# Computed effects of side-chain replacements in a nanobody against a Burkholderia pseudomallei phosphopantetheine-binding protein

The target was a phosphopantetheine-binding protein from Burkholderia pseudomallei.

Target sequence: WRGGARARTLRRIEGGAQPRGQAARTALQRELADLWERLLQVGQIGVTDDFFVLGGQSLKAIEMVAEVGRRYGVKIQLRQFYENPTIRYLETLLTERA

Starting nanobody (residues numbered sequentially): QVQLVESGGGLVQAGGSLRLSCAASERSFNLNQMGWFRQAPGKEREFVAAILRSSGSTDYADSVKGRFTISRDNNKNTISLQMNSLKPEDTAVYYCAAARIPGYLDDEEDYDHWGQGTQVTVSS

Predicted structure:
């Protein structure tokens, strides 16, 4: 957990109910949560929530990975995502850069 | 690689206003997090303001809230910083910064690209 400056991002997510898993702490986590909420039609997604438990299916996972690739310029392998289908793990795949 | 170019700096009296702009050299490059940092002589560089491409969400340092407004051009990788009610304490070199992968808005380590800076001097 970083210092108080990092907590400012979390404070700006003060509308609506608390996420069911770990609250989004980085802007990337928030953006991925927003994407999943739109794709899955489920609110209050936490960064540790399982994509498939939330109602995700293989087709929606393909769509999600394609959108992530378009938005961030990083290719995500579906098999990697299936091993840990959470926003937190997806974030680590995106930020490793190579 | 993308280059960031700041403009709009200068000398202004206390209470005055300036508008900074920052443009990326490559418009198709996905810069999803952009912001401003500043460094006064003899001090560490500090966060000023940032904006996310996707949501338009912003964050500001407490010292500039209510006086500075960051904005982004929807069709370009260009941001602006409107600085009102300027104080001598705002004197610094202002740097534009950007990242392809968003992170913490106020952490300079989460920005991949940096401009060369533009001087803002506020005299009283």
């Amino acid at each position: 957990w970083r210092g108080g400056a990092r907590a400012r991002t979390l404070r700006r997510i003060e509308g609506g109910a608390q996420p069911r898993g770990q609250a989004a702490r980085t802007a990337l986590q928030r953006e991925l949560a927003d994407l999943w909420e739109r794709l899955l039609q489920v609110g209050q997604i936490g960064v540790t929530d399982d994509f498939f438990v939330l109602g995700g299916q293989s087709l929606k996972a393909i769509e999600m990975v394609a959108e992530v690739g378009r938005r961030y310029g990083v290719k995500i392998q579906l098999r990697q995502f299936y091993e840990n289908p959470t926003i937190r793990y997806l974030e680590t795949l995106l930020t490793e850069r190579a | 690689q993308v280059q960031l170019v700041e403009s709009g700096g200068g000398l202004v009296q206390a209470g005055g206003s300036l508008r900074l702009s920052c443009a990326a050299s490559e418009r198709s490059f996905n810069l999803n997090q952009m912001g401003w940092f500043r460094q006064a002589p003899g001090k560490e560089r500090e966060f000023v303001a940032a904006i996310l491409r996707s949501s338009g969400s912003t964050d500001y340092a407490d010292s500039v809230k209510g006086r500075f407004t960051i904005s982004r051009d929807n069709n370009k990788n260009t941001i602006s910083l409107q600085m009102n009610s300027l104080k001598p304490e705002d004197t610094a070199v202002y740097y534009c910064a950007a990242a392809r992968i968003p992170g913490y808005l106020d952490d300079e380590e989460d920005y991949d690209h940096w401009g060369q800076g533009t001087q803002v001097t506020v005299s009283s």

All structures and binding effects described here were computed from models, and none has been tested by experiment.

## Trial 1: proline 102 to isoleucine, glycine 103 to serine

Both replacements fell in the third CDR loop of the starting design, the first running best. Pro102 lay against Ala27, Leu28 and Tyr72 of the target, and Gly103 formed a backbone-to-backbone hydrogen bond with the target's Ala27. The double variant ranked far lower than the starting design, which remained the running best. The model gave no reliable placement for either new side chain, so the contacts could not explain the drop or divide it between the two.

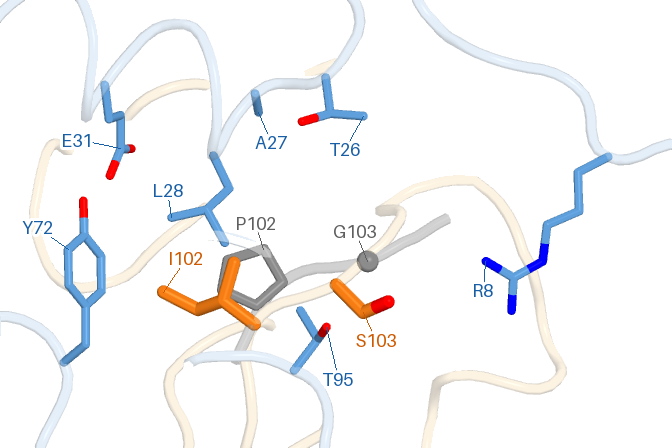
Isoleucine 102 and serine 103 (orange) over the old proline and glycine (gray), with target residues including Ala27, Leu28 and Tyr72 in blue. In every panel, a dashed line is a polar contact in that particular model; the discussion ignores those that don't recur across predictions.

## Trial 2: tyrosine 104 to aspartate, aspartate 112 to glutamate

Tyr104, in the third CDR loop, rested on Arg2, Arg6 and Thr26 of the target. Asp112 had no lasting contact with it. Predicted affinity was lower, and the starting design was kept. An acid near two arginines might have seemed favorable by charge, but the variant's pose was too uncertain to show whether any such pairing formed. The cause stayed open.

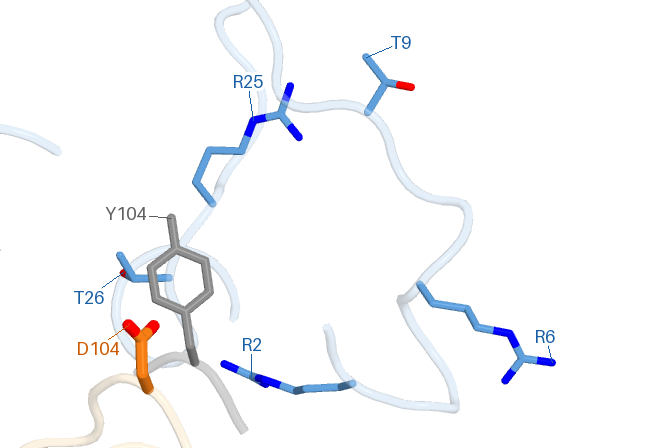
Tyrosine 104 to aspartate, near target residues Arg2, Arg6 and Thr26.

## Trial 3: serine 57 to leucine, tyrosine 104 to leucine

Ser57, in the second CDR loop, made no steady contact with the target, while Tyr104 touched Arg2, Arg6 and Thr26. The pair ranked about level with the running best and was not carried forward. Leu57 still found no partner, and Leu104 kept only Thr26. The binder also shifted, bringing its Asp59 against the target's Gly3 and into a hydrogen bond with the backbone of Gly4. These gains may have offset the lost arginine contacts.

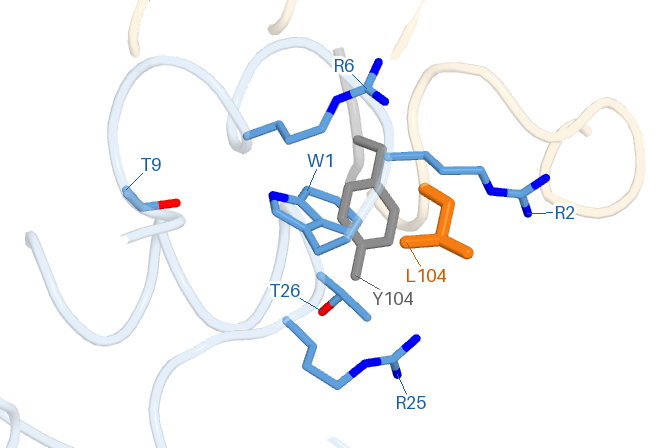
Tyrosine 104 to leucine, with target residues Arg2, Arg6 and Thr26 among those drawn.

## Trial 4: proline 102 to phenylalanine, aspartate 112 to glutamate

This trial returned to Pro102, which lay against Ala27, Leu28 and Tyr72, and again altered the contact-free Asp112. By the model, the variant was far less likely to bind, and the starting design stayed in place. No dependable pose was available. Phenylalanine is much bulkier than proline and may have fitted poorly, though the paired change prevented a firm assignment.

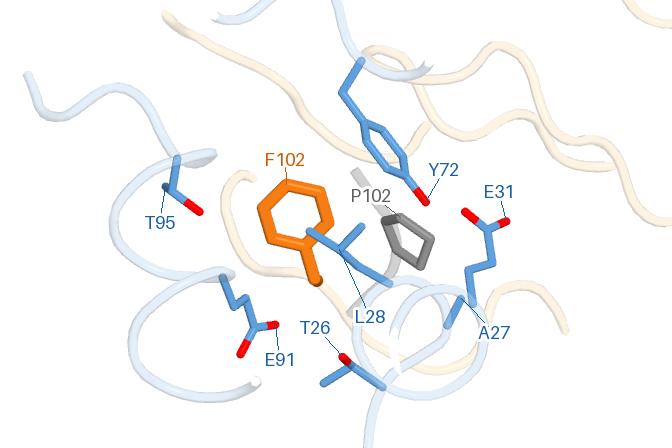
Proline 102 to phenylalanine, with target residues including Ala27, Leu28 and Tyr72.

## Trial 5: proline 102 to isoleucine

Here the replacement at Pro102 was made alone, in the starting design, where the proline touched Ala27, Leu28 and Tyr72. The variant ranked far lower and was dropped. This single change was therefore enough for a large predicted loss. Isoleucine is also hydrophobic, so greasiness alone did not seem to be what mattered; proline's rigid ring may have been important. The variant's own contacts could not be read with confidence.

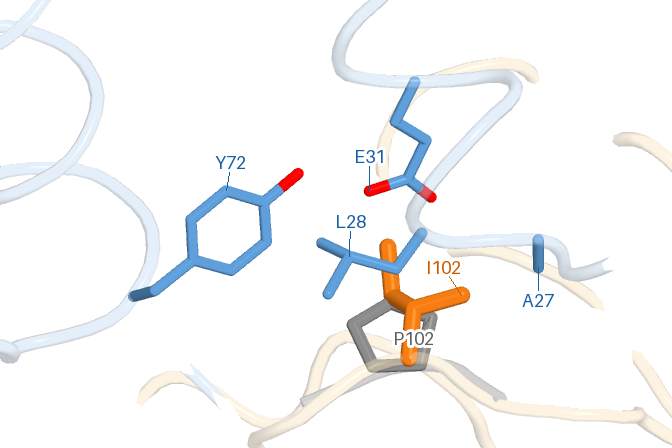
Proline 102 to isoleucine, the variant laid onto the earlier design's pose, with target residues Ala27, Leu28, Glu31 and Tyr72.

## Trial 6: serine 54 to glycine, aspartate 106 to threonine

Ser54, in the second CDR loop, hydrogen-bonded to Glu31 on a target helix. Asp106, in the third, sat against Ala5. Predicted affinity was lower, leaving the starting design as the running best. Glycine has no side chain with which to replace serine's hydrogen bond, which may have contributed. The pose was unreliable, however, and the effect of threonine 106 could not be separated.

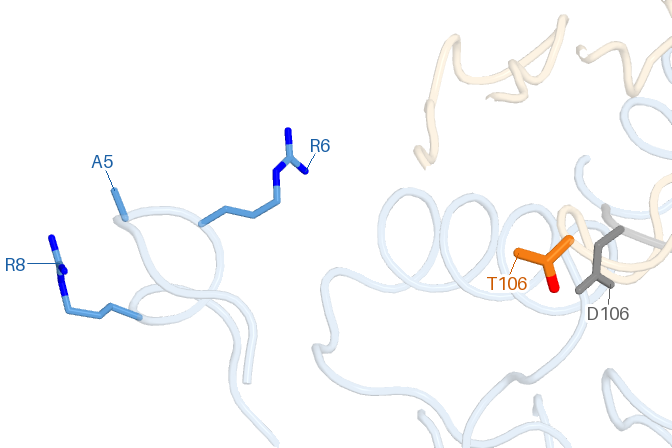
Aspartate 106 to threonine, near target residues Ala5, Arg6 and Arg8.

## Trial 7: glycine 103 to aspartate, tyrosine 104 to asparagine

Gly103 shared a backbone-to-backbone hydrogen bond with Ala27, and its neighbor Tyr104 lay on Arg2, Arg6 and Thr26. The double variant was less likely to bind, by the model, and was not kept. Neither new residue could be placed with confidence. Both replacements were polar, but nothing in the contacts showed which one did the harm, or how.

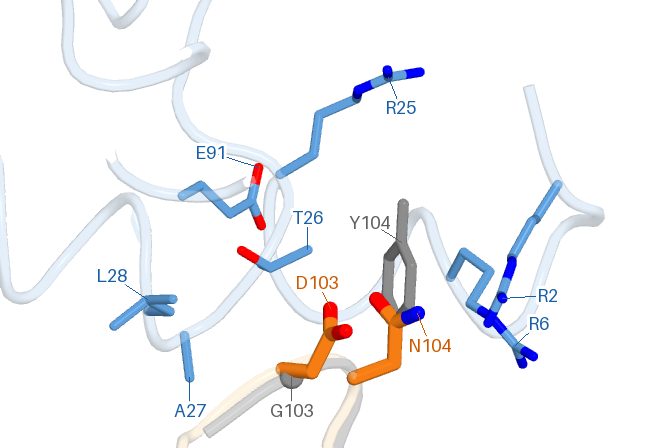
Glycine 103 to aspartate and tyrosine 104 to asparagine, the variant laid onto the earlier design's pose, with target residues including Arg2, Arg6 and Ala27.

## Trial 8: serine 54 to tryptophan, glutamate 109 to glycine

Ser54 still held its hydrogen bond to Glu31 in the starting design, while Glu109, in the third CDR loop, had no steady partner. This pair ranked higher and became the new running best. Trp54 lay across Arg70 and Arg71 of the target; Gly109 touched nothing. Leu52 also reached Glu31, and Arg100 reached Ala98, while Ile101 lost Leu28. Tryptophan's broad aromatic face probably suited the arginine side chains, although glycine 109 was not tested separately.

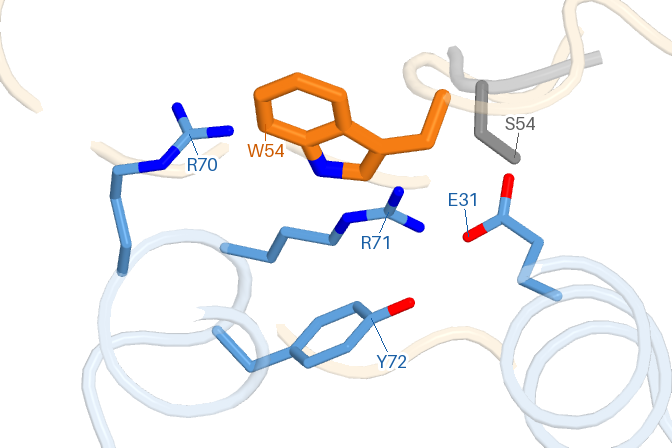
Serine 54 to tryptophan, with target residues Glu31, Arg70, Arg71 and Tyr72.

## Trial 9: tyrosine 104 to arginine

In the new running best, Tyr104 touched only Thr26. Replacing it with arginine left predicted affinity essentially unchanged, and the replacement was not carried forward. Arg104 made no lasting contact, while Trp54 exchanged its contact with the target's Arg70 for one with Glu31. Tyr104 had little contact left to lose, which may be why the change was neutral.

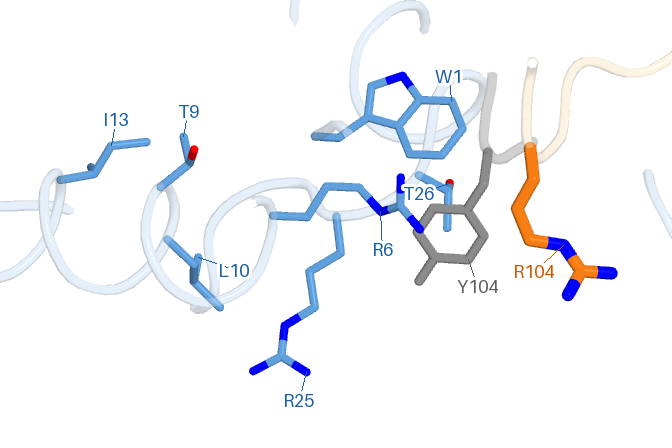
Tyrosine 104 to arginine, with target residues including Arg6, Arg25 and Thr26.

## Trial 10: asparagine 30 to glutamine, serine 57 to tyrosine

The side chain of Asn30, in the first CDR loop, hydrogen-bonded to the backbone of Arg70 and Arg71. Ser57 had no steady contact. With both replaced, the design ranked higher and became the running best. Gln30 kept the bond to the backbone of Arg70 and lay against Arg71, while Tyr57 rested on the target's Arg30. The binder shifted: Trp54 moved from Arg70 to Glu31, Ser55 reached Asp34, and Arg100 left Ala98. Longer side chains with more reach may have helped, but the two were not separated.

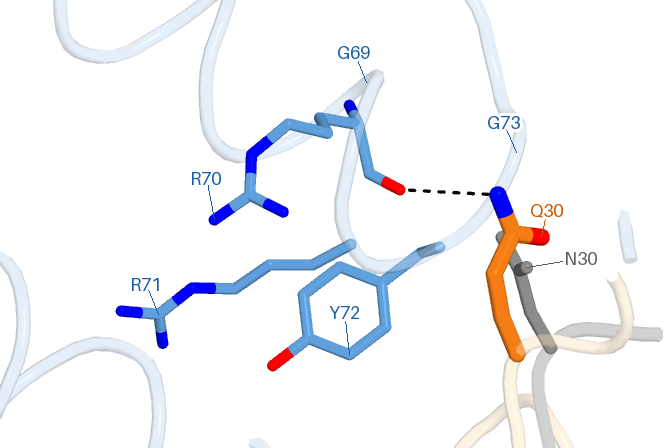
Asparagine 30 to glutamine, with target residues including Arg70, Arg71 and Tyr72.

## Trial 11: glycine 103 to leucine

Gly103 by now made only slight contact with Ala27. With leucine there, the design was more likely to bind, by the model, and it became the running best. Leu103 lay against Thr26 and Thr95 and had a backbone-to-backbone hydrogen bond with Ala27; Pro102 gained one with Leu28. A shift in pose cost Ser55 its contact with Asp34, Tyr57 its contact with Arg30, and Leu105 its contact with Ala27. The added hydrophobic surface plausibly outweighed those losses.

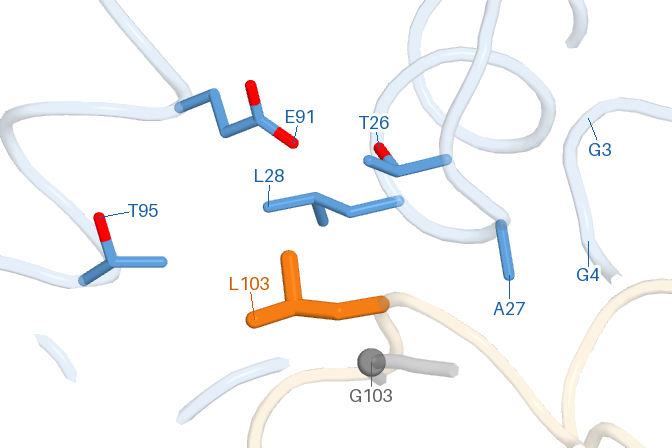
Glycine 103 to leucine, with target residues including Thr26, Ala27, Leu28 and Thr95.

## Trial 12: serine 55 to aspartate, tyrosine 57 to valine

Both residues lay in the second CDR loop. Ser55 rested on Glu31 and bonded to it through its backbone, while Tyr57 lay against the target's Trp1. The double variant ranked far lower, so the running best stood. Asp55 formed a salt bridge with Arg30 but also sat near the acidic Glu31 and Asp34. Val57 only grazed Arg30, and Trp54 lost its backbone hydrogen bond to Glu31. Leu103 gained contact with Glu91. Repulsion between acids probably contributed, though the loss of tyrosine may have too.

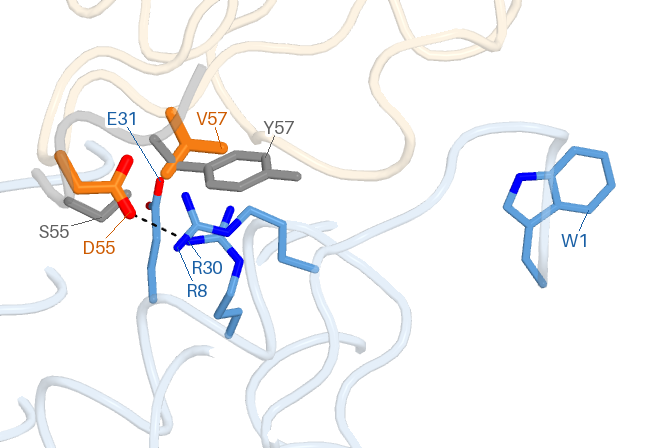
Serine 55 to aspartate and tyrosine 57 to valine, with target residues Trp1, Arg8, Arg30 and Glu31.

## Trial 13: glutamine 33 to alanine

Gln33, in the first CDR loop, made only marginal contact with Ala27. Predicted affinity was higher with alanine, and this design became the running best. Ala33 itself touched nothing steadily. Around it the pose shifted: Ser55 regained Asp34, Tyr57 regained Arg30, and Leu103 reached Leu28, while Pro102 lost Leu28 and Tyr72. The smaller side chain may have let its neighbors settle closer to the target.

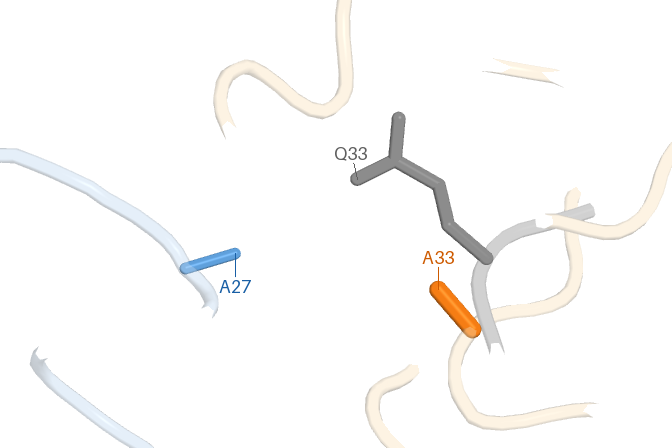
Glutamine 33 to alanine, with the target's Ala27.

## Trial 14: leucine 52 to tyrosine

Leu52, in the second CDR loop, lay against Ala27 and Glu31. Tyrosine ranked lower here and was not carried forward. Tyr52 kept both partners and added contact and a hydrogen bond with the target's Arg30, while Arg100 lost Tyr72. The contacts at position 52 alone would not have predicted a loss; the larger side chain may have disturbed its surroundings.

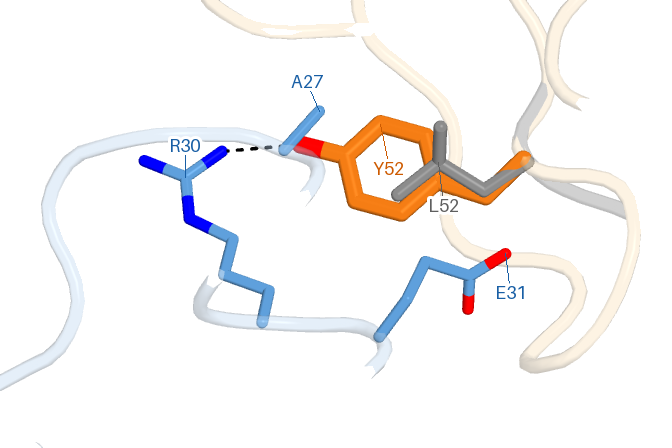
Leucine 52 to tyrosine, with target residues Ala27, Arg30 and Glu31.

## Trial 15: arginine 53 to tyrosine, proline 102 to lysine

Arg53, in the second CDR loop, just brushed Glu31. Pro102 lay against Ala27 and shared a backbone-to-backbone hydrogen bond with Leu28. The pair ranked lower, and the running best was unchanged. Tyr53 touched Glu31 as lightly as before. Lys102 kept the backbone bond but lost Ala27. In a shifted pose, Phe29 reached Tyr72 and Gly73, and Ile101 reached Leu94, while Leu103 lost Thr95. Exchanging a hydrophobic residue for a charged one beside alanine may have been costly, but the trial did not isolate it.

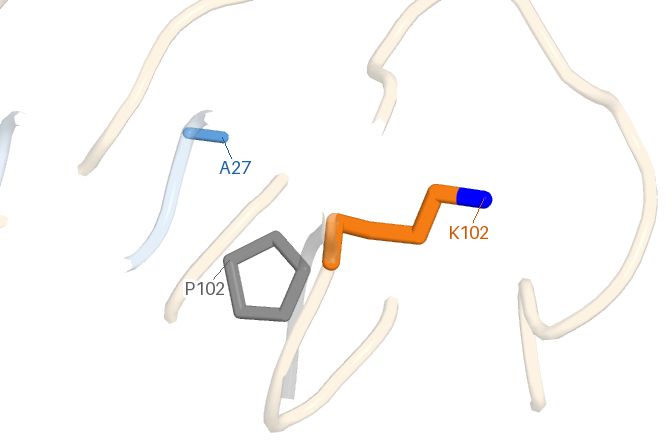
Proline 102 to lysine, the old binder laid onto the new pose, with the target's Ala27.

## Trial 16: asparagine 32 to glutamate

The side chain of Asn32, in the first CDR loop, hydrogen-bonded to the backbone of Arg71 and lay against Tyr72. Glutamate made the design far less likely to bind, by the model, and was rejected. Glu32 stayed on Tyr72 but sat close to the target's Glu31, and the bond to Arg71 was gone. Pro102 gained Leu28 and Tyr72, yet Trp54 and Ser55 both lost their backbone hydrogen bonds to Glu31. Repulsion between the two glutamates was the likely reason.

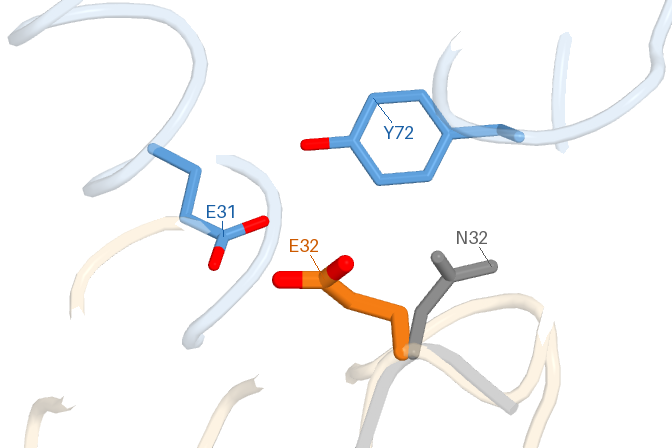
Asparagine 32 to glutamate, the old binder laid onto the new pose, with target residues Glu31 and Tyr72.

## Final design

The overall best was the design from trial 13. It carried glutamine 30, alanine 33, tryptophan 54, tyrosine 57, leucine 103 and glycine 109, and its predicted affinity was far higher than that of the starting design.

Final nanobody: QVQLVESGGGLVQAGGSLRLSCAASERSFQLNAMGWFRQAPGKEREFVAAILRWSGYTDYADSVKGRFTISRDNNKNTISLQMNSLKPEDTAVYYCAAARIPLYLDDEGDYDHWGQGTQVTVSS

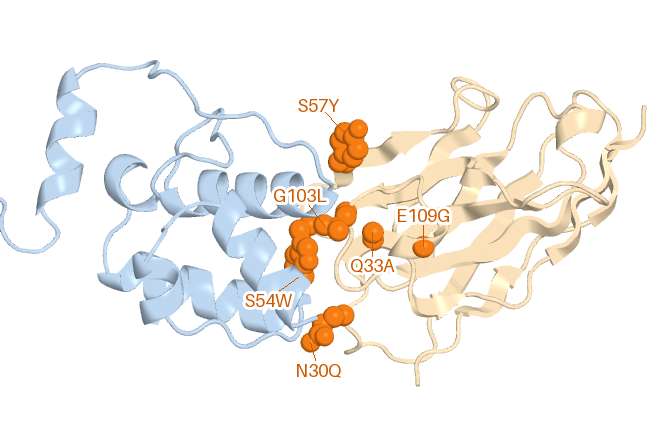
The whole final complex, with the target in pale blue, the binder in pale orange, and side chains that differ from the start as orange spheres.

## What this target wants from a binder

The predictions favored a binder that set hydrophobic residues on the target's Ala27 and Leu28 while meeting the charged helix surface around Glu31, Arg70 and Arg71 with aromatic and neutral polar side chains.

In the third CDR loop, position 102 favored proline: isoleucine alone was enough for a large loss, and phenylalanine and lysine also fell, each alongside another change. Position 103 favored leucine, which reached Thr26, Leu28, Glu91 and Thr95 in the final model. Position 104 was more forgiving, since arginine alone was neutral.

In the second loop, leucine suited position 52 better than tyrosine. Tryptophan 54, on Glu31 and Arg71, and tyrosine 57, on Arg30, were both part of improved designs, but each arrived with a partner change. Serine 55 bonded to Glu31 and touched Asp34.

In the first loop, asparagine 32 served the backbone of Arg71 and the face of Tyr72. Glutamine 30 also bonded to the backbone of Arg70, though its own benefit was not isolated. Position 33 favored a small residue.

The clearest thing to avoid was a new acid near Glu31 and Asp34. Glutamate 32 showed this alone, and aspartate 55 agreed, with the doubt that tyrosine 57 was lost at the same time. An added contact was no guarantee either, as tyrosine 52 showed.